The target is LIN-7 homolog B, or a domain from it: GSSGSSGVVELPKTDEGLGFNIMGGKEQNSPIYISRVIPGGVADRHGGLKRGDQLLSVNGVSVEGEQHEKAVELLKAAQGSVKLVVRSGPSSG

The starting binder is an antibody Fv, with chains VH and VL: VH: QVQLQESGPGLVKPSQTLSLTCSFSGFSIDTLYYLLGWIRQPSGKGLEWLAHIGRRDKTDYNPSLKSRLTISKDTSKNQVSLKITSVTAADTAVYFCARLDTFLVGFDDWGQGTLVTVSS VL: DIQMTQSTSSLSASVGDRVTITCRASQDIEKYLSWYQQKPGKAVKLLIYYALTLHSGVPSRFSGSGSGTDYTLTISSLQQEDFATYFCLQGDELPATFGQGTKLEIK

A model of the two together, with the target as the first chain:
């Protein structure tokens, strides 16, 4: 299959949170990636975001090559909704 | 900037209710990002998570103690309180409040703790 | 409940030593592990979260590693201020549970 395809996922910021966790970052010699999609949470219900996807940007701001904390700051700062650009990870490592 | 301070009775008699207050500043628990939790440490022993509370009174309790615990907040005063009913000597510990950052999945700021002794 | 085991309760070392402290979970915790430093009379300090990520303001001599059930905290060159008790916490599922702690003492 084609690897590295990107997609756009737009999630509402509600009282339930966004329903996913991220790991990785520059300090870990790793891309920032979706480490968990919480079952039944906002991201799970909306679809389009999968464990292992690389996070490329948050609301138009690139997180490629950035520290983990930068991505966290952008997610915390988002209001109303958050638009994520992600790249699918390889399905079999 | 971020400050947390525990306040408690010091000494409580067995069978009574232990009440603790955490006063905090520099952040809000009316956001999705932070919860405030209680953790205790009996003398010479490890740490035990008790409860945490966040936005819209979302609460979680340690199930081993759930029947005796009540956590509550007063957002206007930036305070969180914990009550433990029917205390025994086993409840003697240093009690900490700590901020849980939900993005880090970790307690990134802690108070200095307050000792509570349960004794006749 | 997930049990977290730190098999070494105390460890003696000298300034300049490389020190490792281990933490084992009773099941896979998917790197939802954090490390803390506790000194008498001081607030507990977060060192590492997500098993590998150094918390802001923590000296670079601290590092974390591991996955699955086995995790380590490493201090690459021990300093005088590093003598403390260190413990791990799993945040994979509730109740959050801590290791018993490893006290690092001056030799």

The target's site spans helical residues His68, Glu69, Val72, Leu75 and Lys76, strand residues Phe20 to Met23, Ser35 and Arg36, and loop residues including Asp15, Leu18 and Gln28. Numbering runs sequentially along each chain, and residues without a VH or VL label belong to the target. All structures and binding outcomes are computed, with no experiment behind them. Each candidate faces the incumbent, the best design so far.

## Candidate 1

Problem: Would asparagine in place of VL Tyr49 give a better predicted binder?

Solution: No, a far worse one. This framework tyrosine rests against His68, and the variant has no reliable pose. Asparagine is probably too short to supply that contact.

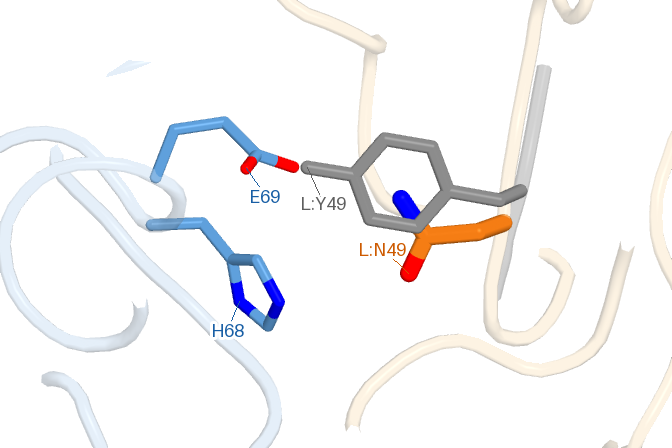
Asparagine in place of VL Tyr49 near His68 and Glu69, with the old side chain gray, the new orange and target residues blue. The close-ups each come from a single predicted structure, whose polar contacts are dashed; the discussion ignores those that don't recur across predictions.

## Candidate 2

Problem: Should we expect phenylalanine in place of VH Arg56, with glycine in place of VL Tyr50, to help engagement?

Solution: No, they should hinder it. VH Arg56 forms a salt bridge with Asp15, while VL Tyr50 lies against Met23 and His68. The charge and the tyrosine ring both go, and the pose becomes uncertain. Either loss could be responsible.

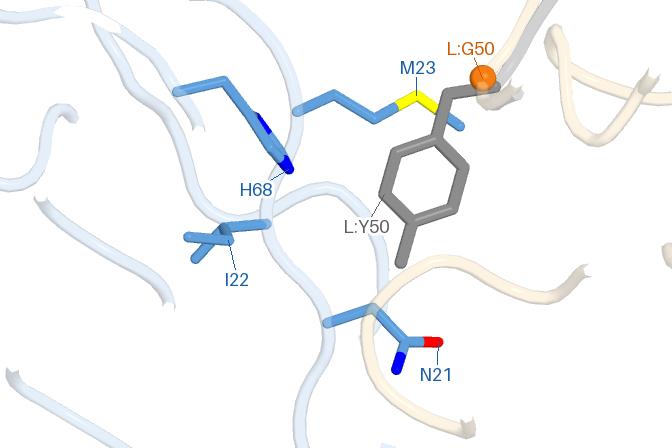
Glycine in place of VL Tyr50, near Asn21, Ile22, Met23 and His68.

## Candidate 3

Problem: What does phenylalanine in place of VH Leu104 do to predicted binding?

Solution: It becomes much weaker. This CDR-H3 leucine has no consistent target contact, so lost contacts cannot explain why the variant fails to dock convincingly. The ring may crowd its loop.

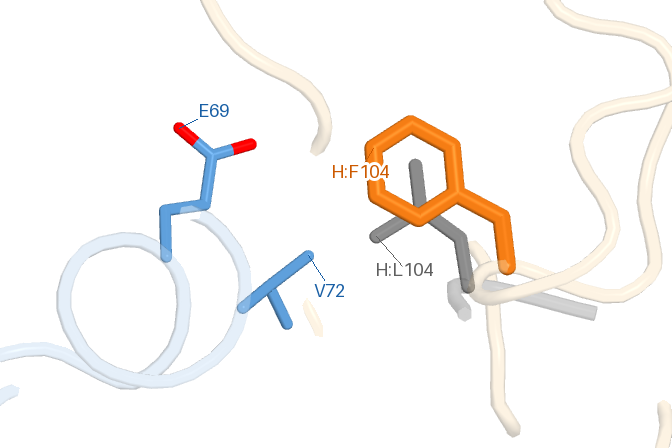
Phenylalanine in place of VH Leu104, near Glu69 and Val72.

## Candidate 4

Problem: Would arginine in place of VH Tyr34 improve our hit?

Solution: No, a large setback is predicted. The CDR-H1 tyrosine only grazes Lys76, yet the variant has no dependable pose. A positive charge beside that lysine is plausibly repelled.

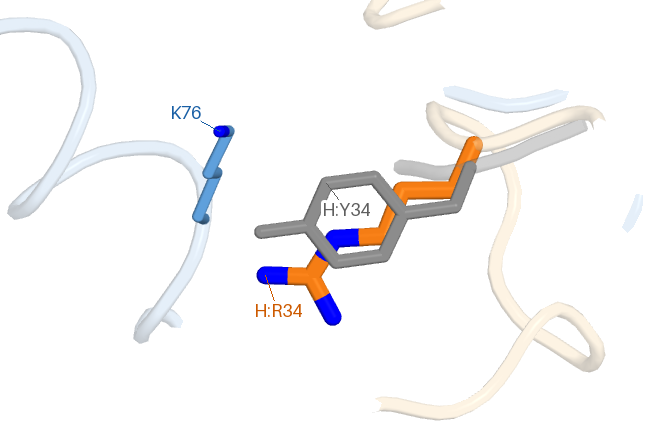
Arginine in place of VH Tyr34, beside Lys76.

## Candidate 5

Problem: Assume arginine in place of VL Tyr49. Is binding predicted to drop?

Solution: Yes, steeply, with no trustworthy pose. Arginine has the length that asparagine lacks, so the packing against His68 seems to need a ring as well as reach.

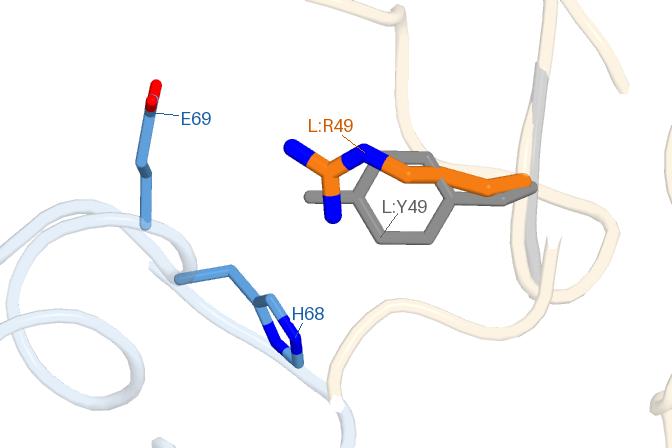
Arginine in place of VL Tyr49, overlaid on the earlier pose near His68 and Glu69.

## Candidate 6

Problem: Would tyrosine in place of VH Asp101 make a better predicted binder?

Solution: No, a much worse one. The CDR-H3 aspartate forms a salt bridge with Lys76, which neutral tyrosine cannot reproduce. The pose becomes uncertain, suggesting that this charge pair anchors the loop.

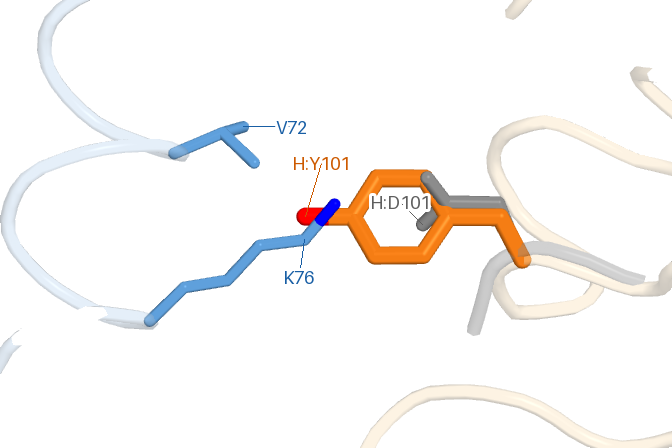
Tyrosine in place of VH Asp101, overlaid on the earlier pose near Val72 and Lys76.

## Candidate 7

Problem: Would you expect valine in place of VH Leu32 to help engagement?

Solution: Yes, it should help, and this becomes the incumbent. The CDR-H1 leucine touches Thr14, Asp15 and Gly17; valine keeps only Asp15 and Gly17. That hardly explains a gain, though a compact side chain may sit more comfortably against this loop.

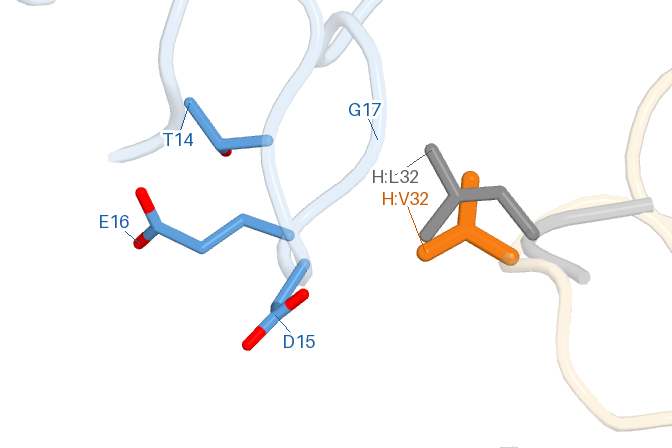
Valine in place of VH Leu32, beside Thr14, Asp15, Glu16 and Gly17.

## Candidate 8

Problem: How do phenylalanine in place of VH Arg56 and isoleucine in place of VH Leu104 affect predicted binding?

Solution: It weakens greatly, and no clear pose emerges. The salt bridge to Asp15 is again removed, while VH Leu104, which now brushes His68 and Val72, changes shape. Their effects cannot be separated.

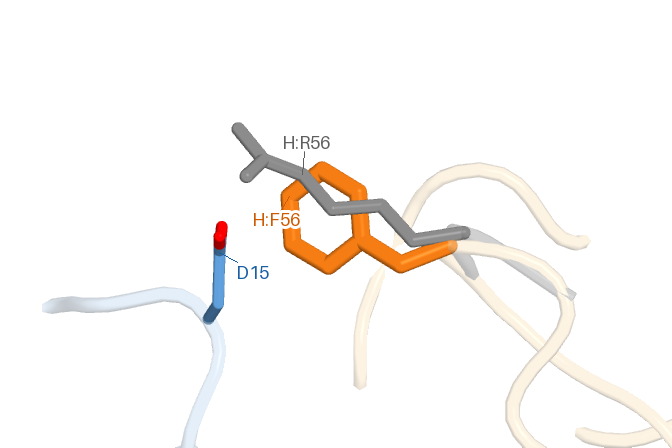
Phenylalanine in place of VH Arg56, overlaid on the earlier pose beside Asp15.

## Candidate 9

Problem: Would tryptophan in place of VH Phe103 improve on the incumbent?

Solution: No, a setback is predicted. The CDR-H3 phenylalanine contacts Val72, Leu75 and Lys76; tryptophan also reaches hydrophobic Leu18, Phe20 and Ile22. VL Glu30 gains a salt bridge to Arg51, but VL Tyr49 loses the hydrogen bond it makes to His68 in the incumbent. Perhaps that loss outweighs the extra packing.

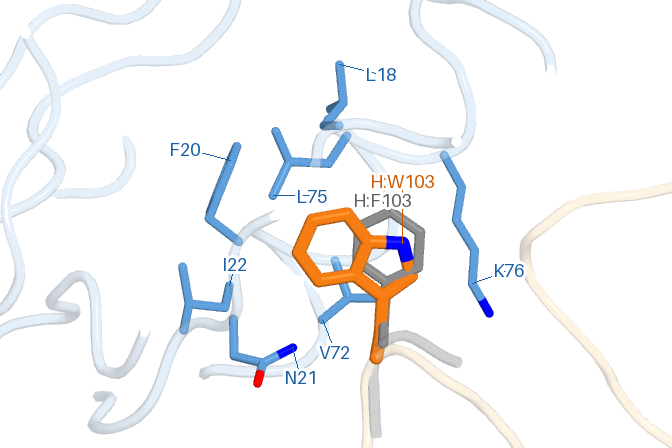
Tryptophan in place of VH Phe103, among Leu18, Phe20, Ile22, Val72, Leu75 and Lys76.

## Candidate 10

Problem: Assume serine in place of VH Tyr34 and lysine in place of VH Arg56. Is binding predicted to drop?

Solution: Yes, sharply, and the pose is unreliable. In the incumbent, VH Tyr34 hydrogen-bonds to Lys76, probably beyond serine's reach. Lysine keeps the charge facing Asp15 but lacks arginine's broad, flat tip. Either replacement might be at fault.

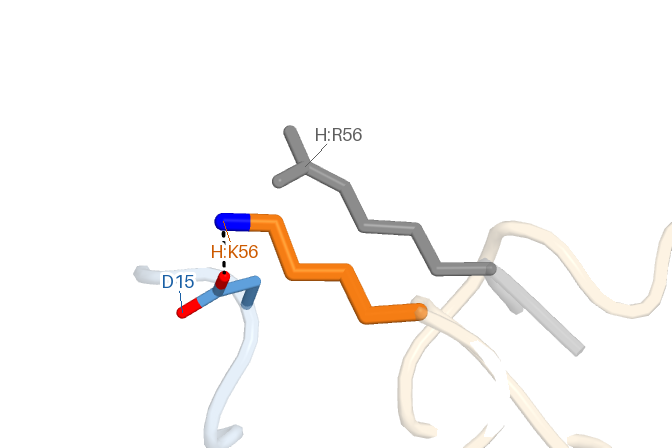
Lysine in place of VH Arg56, beside Asp15.

## Candidate 11

Problem: Would tryptophan in place of VH Phe103, with lysine in place of VL His55, give a better predicted binder?

Solution: Yes, a far better one, and both are carried forward. VL His55 in CDR-L2 has no lasting target contact, whereas lysine forms a salt bridge with Glu69. Tryptophan again extends to Leu18, Phe20 and Ile22, and VL Glu30 pairs with Arg51, but now VL Tyr49 keeps its hydrogen bond. Since tryptophan alone loses ground, the lysine makes the difference here, possibly by securing the helix. Whether it needs the tryptophan is untested.

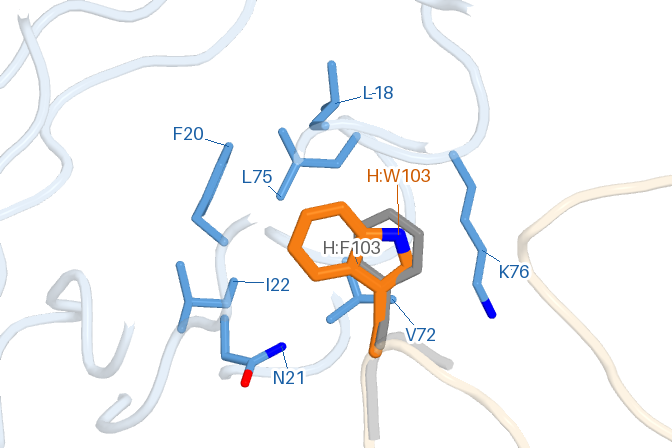
Tryptophan in place of VH Phe103, with Leu18, Phe20, Ile22, Val72, Leu75 and Lys76.

## Candidate 12

Problem: Should we expect aspartate in place of VH Tyr33 to help engagement?

Solution: Yes, it should, and this is the new incumbent. The tyrosine's hydrogen bonds to Lys13 and the Lys76 backbone disappear, leaving packing against Lys76, and VH Trp103 loses touch with Ile22. These losses do not explain the gain, but a negative charge near both lysines may suit this patch.

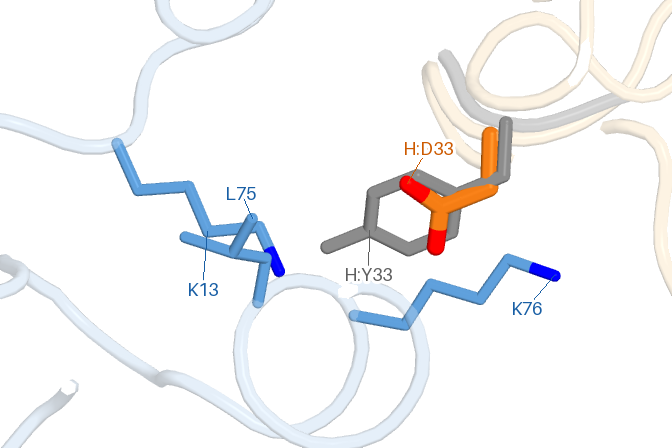
Aspartate in place of VH Tyr33, near Lys13, Leu75 and Lys76.

## Candidate 13

Problem: What consequence does histidine in place of VL Tyr49 have for predicted binding?

Solution: It weakens. Histidine still lies against His68 but drops the hydrogen bond. VL Thr53 also loses Glu27, while VH Asp33 gains a salt bridge to Lys13. A ring apparently preserves the pose, with tyrosine's hydroxyl adding something more.

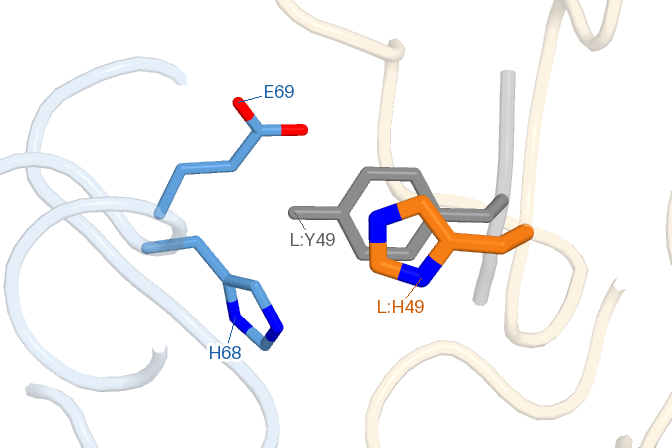
Histidine in place of VL Tyr49, near His68 and Glu69.

## Candidate 14

Problem: Would aspartate in place of VL Glu30, with serine in place of VL Thr53, improve our hit?

Solution: No, the prediction is a setback. Aspartate keeps the salt bridge to Arg36. Serine keeps the hydrogen bond to Gln28 but gives up packing against Glu27 and His68. Threonine's methyl group may matter, though the shorter acid could also contribute.

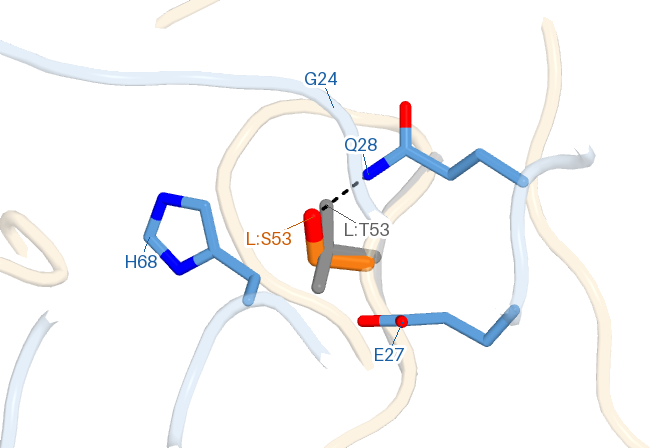
Serine in place of VL Thr53, near Gly24, Glu27, Gln28 and His68.

## Candidate 15

Problem: Assume glutamine in place of VL Leu52. Is binding predicted to drop?

Solution: No, it stays about level, and the incumbent remains. Glutamine keeps leucine's packing against Gln28 and adds a hydrogen bond, while VH Asp33 pairs with Lys13. Such polar contacts may barely repay the water they displace.

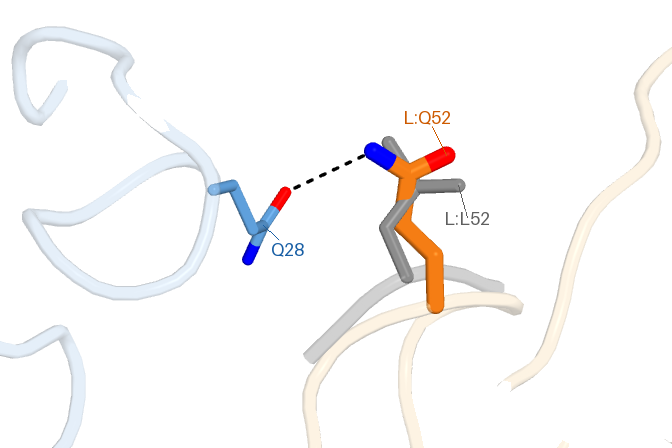
Glutamine in place of VL Leu52, beside Gln28.

## What the target asks for

The best design is candidate 12: VH: QVQLQESGPGLVKPSQTLSLTCSFSGFSIDTVDYLLGWIRQPSGKGLEWLAHIGRRDKTDYNPSLKSRLTISKDTSKNQVSLKITSVTAADTAVYFCARLDTWLVGFDDWGQGTLVTVSS VL: DIQMTQSTSSLSASVGDRVTITCRASQDIEKYLSWYQQKPGKAVKLLIYYALTLKSGVPSRFSGSGSGTDYTLTISSLQQEDFATYFCLQGDELPATFGQGTKLEIK

It carries VH Val32, VH Asp33, VH Trp103 and VL Lys55. Its modelled interface is confident, and its predicted binding is far better than the starting design's.

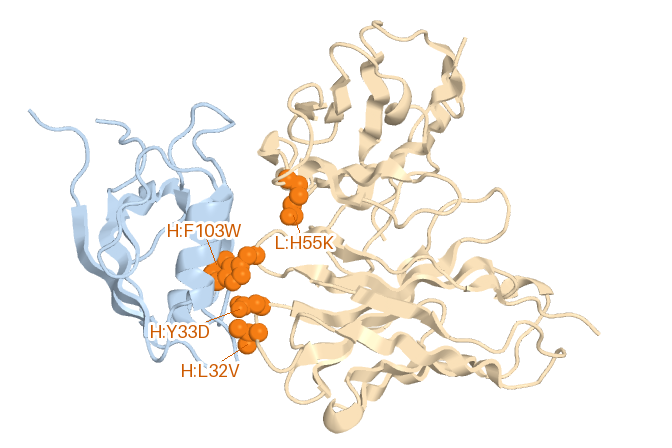
The final complex, target pale blue and binder pale orange, with changed side chains as orange spheres.

The predictions favor complementary charges around a hydrophobic center. VH Asp101 meets Lys76, with VH Asp33 and VH Tyr34 alongside, and VL Lys55 meets Glu69. VH Arg55 and VH Arg56 face Asp15, while VL Glu30 and VL Asp92 face Arg36. Tryptophan at VH 103 occupies the groove between strand and helix, but is favored only in company with VL Lys55.

They also favor compact valine at VH 32 and tyrosine at VL 49 against His68, with VL Tyr32 and VL Tyr50 retained over Met23. VL 52 accepts leucine or glutamine. They disfavor replacing VL Tyr49 or VH Asp101, putting arginine at VH 34, and enlarging VH Leu104 to phenylalanine. Replacing VH Arg56 or trimming VL Tyr50 or VL Thr53 also looks risky, although that evidence comes only from paired replacements.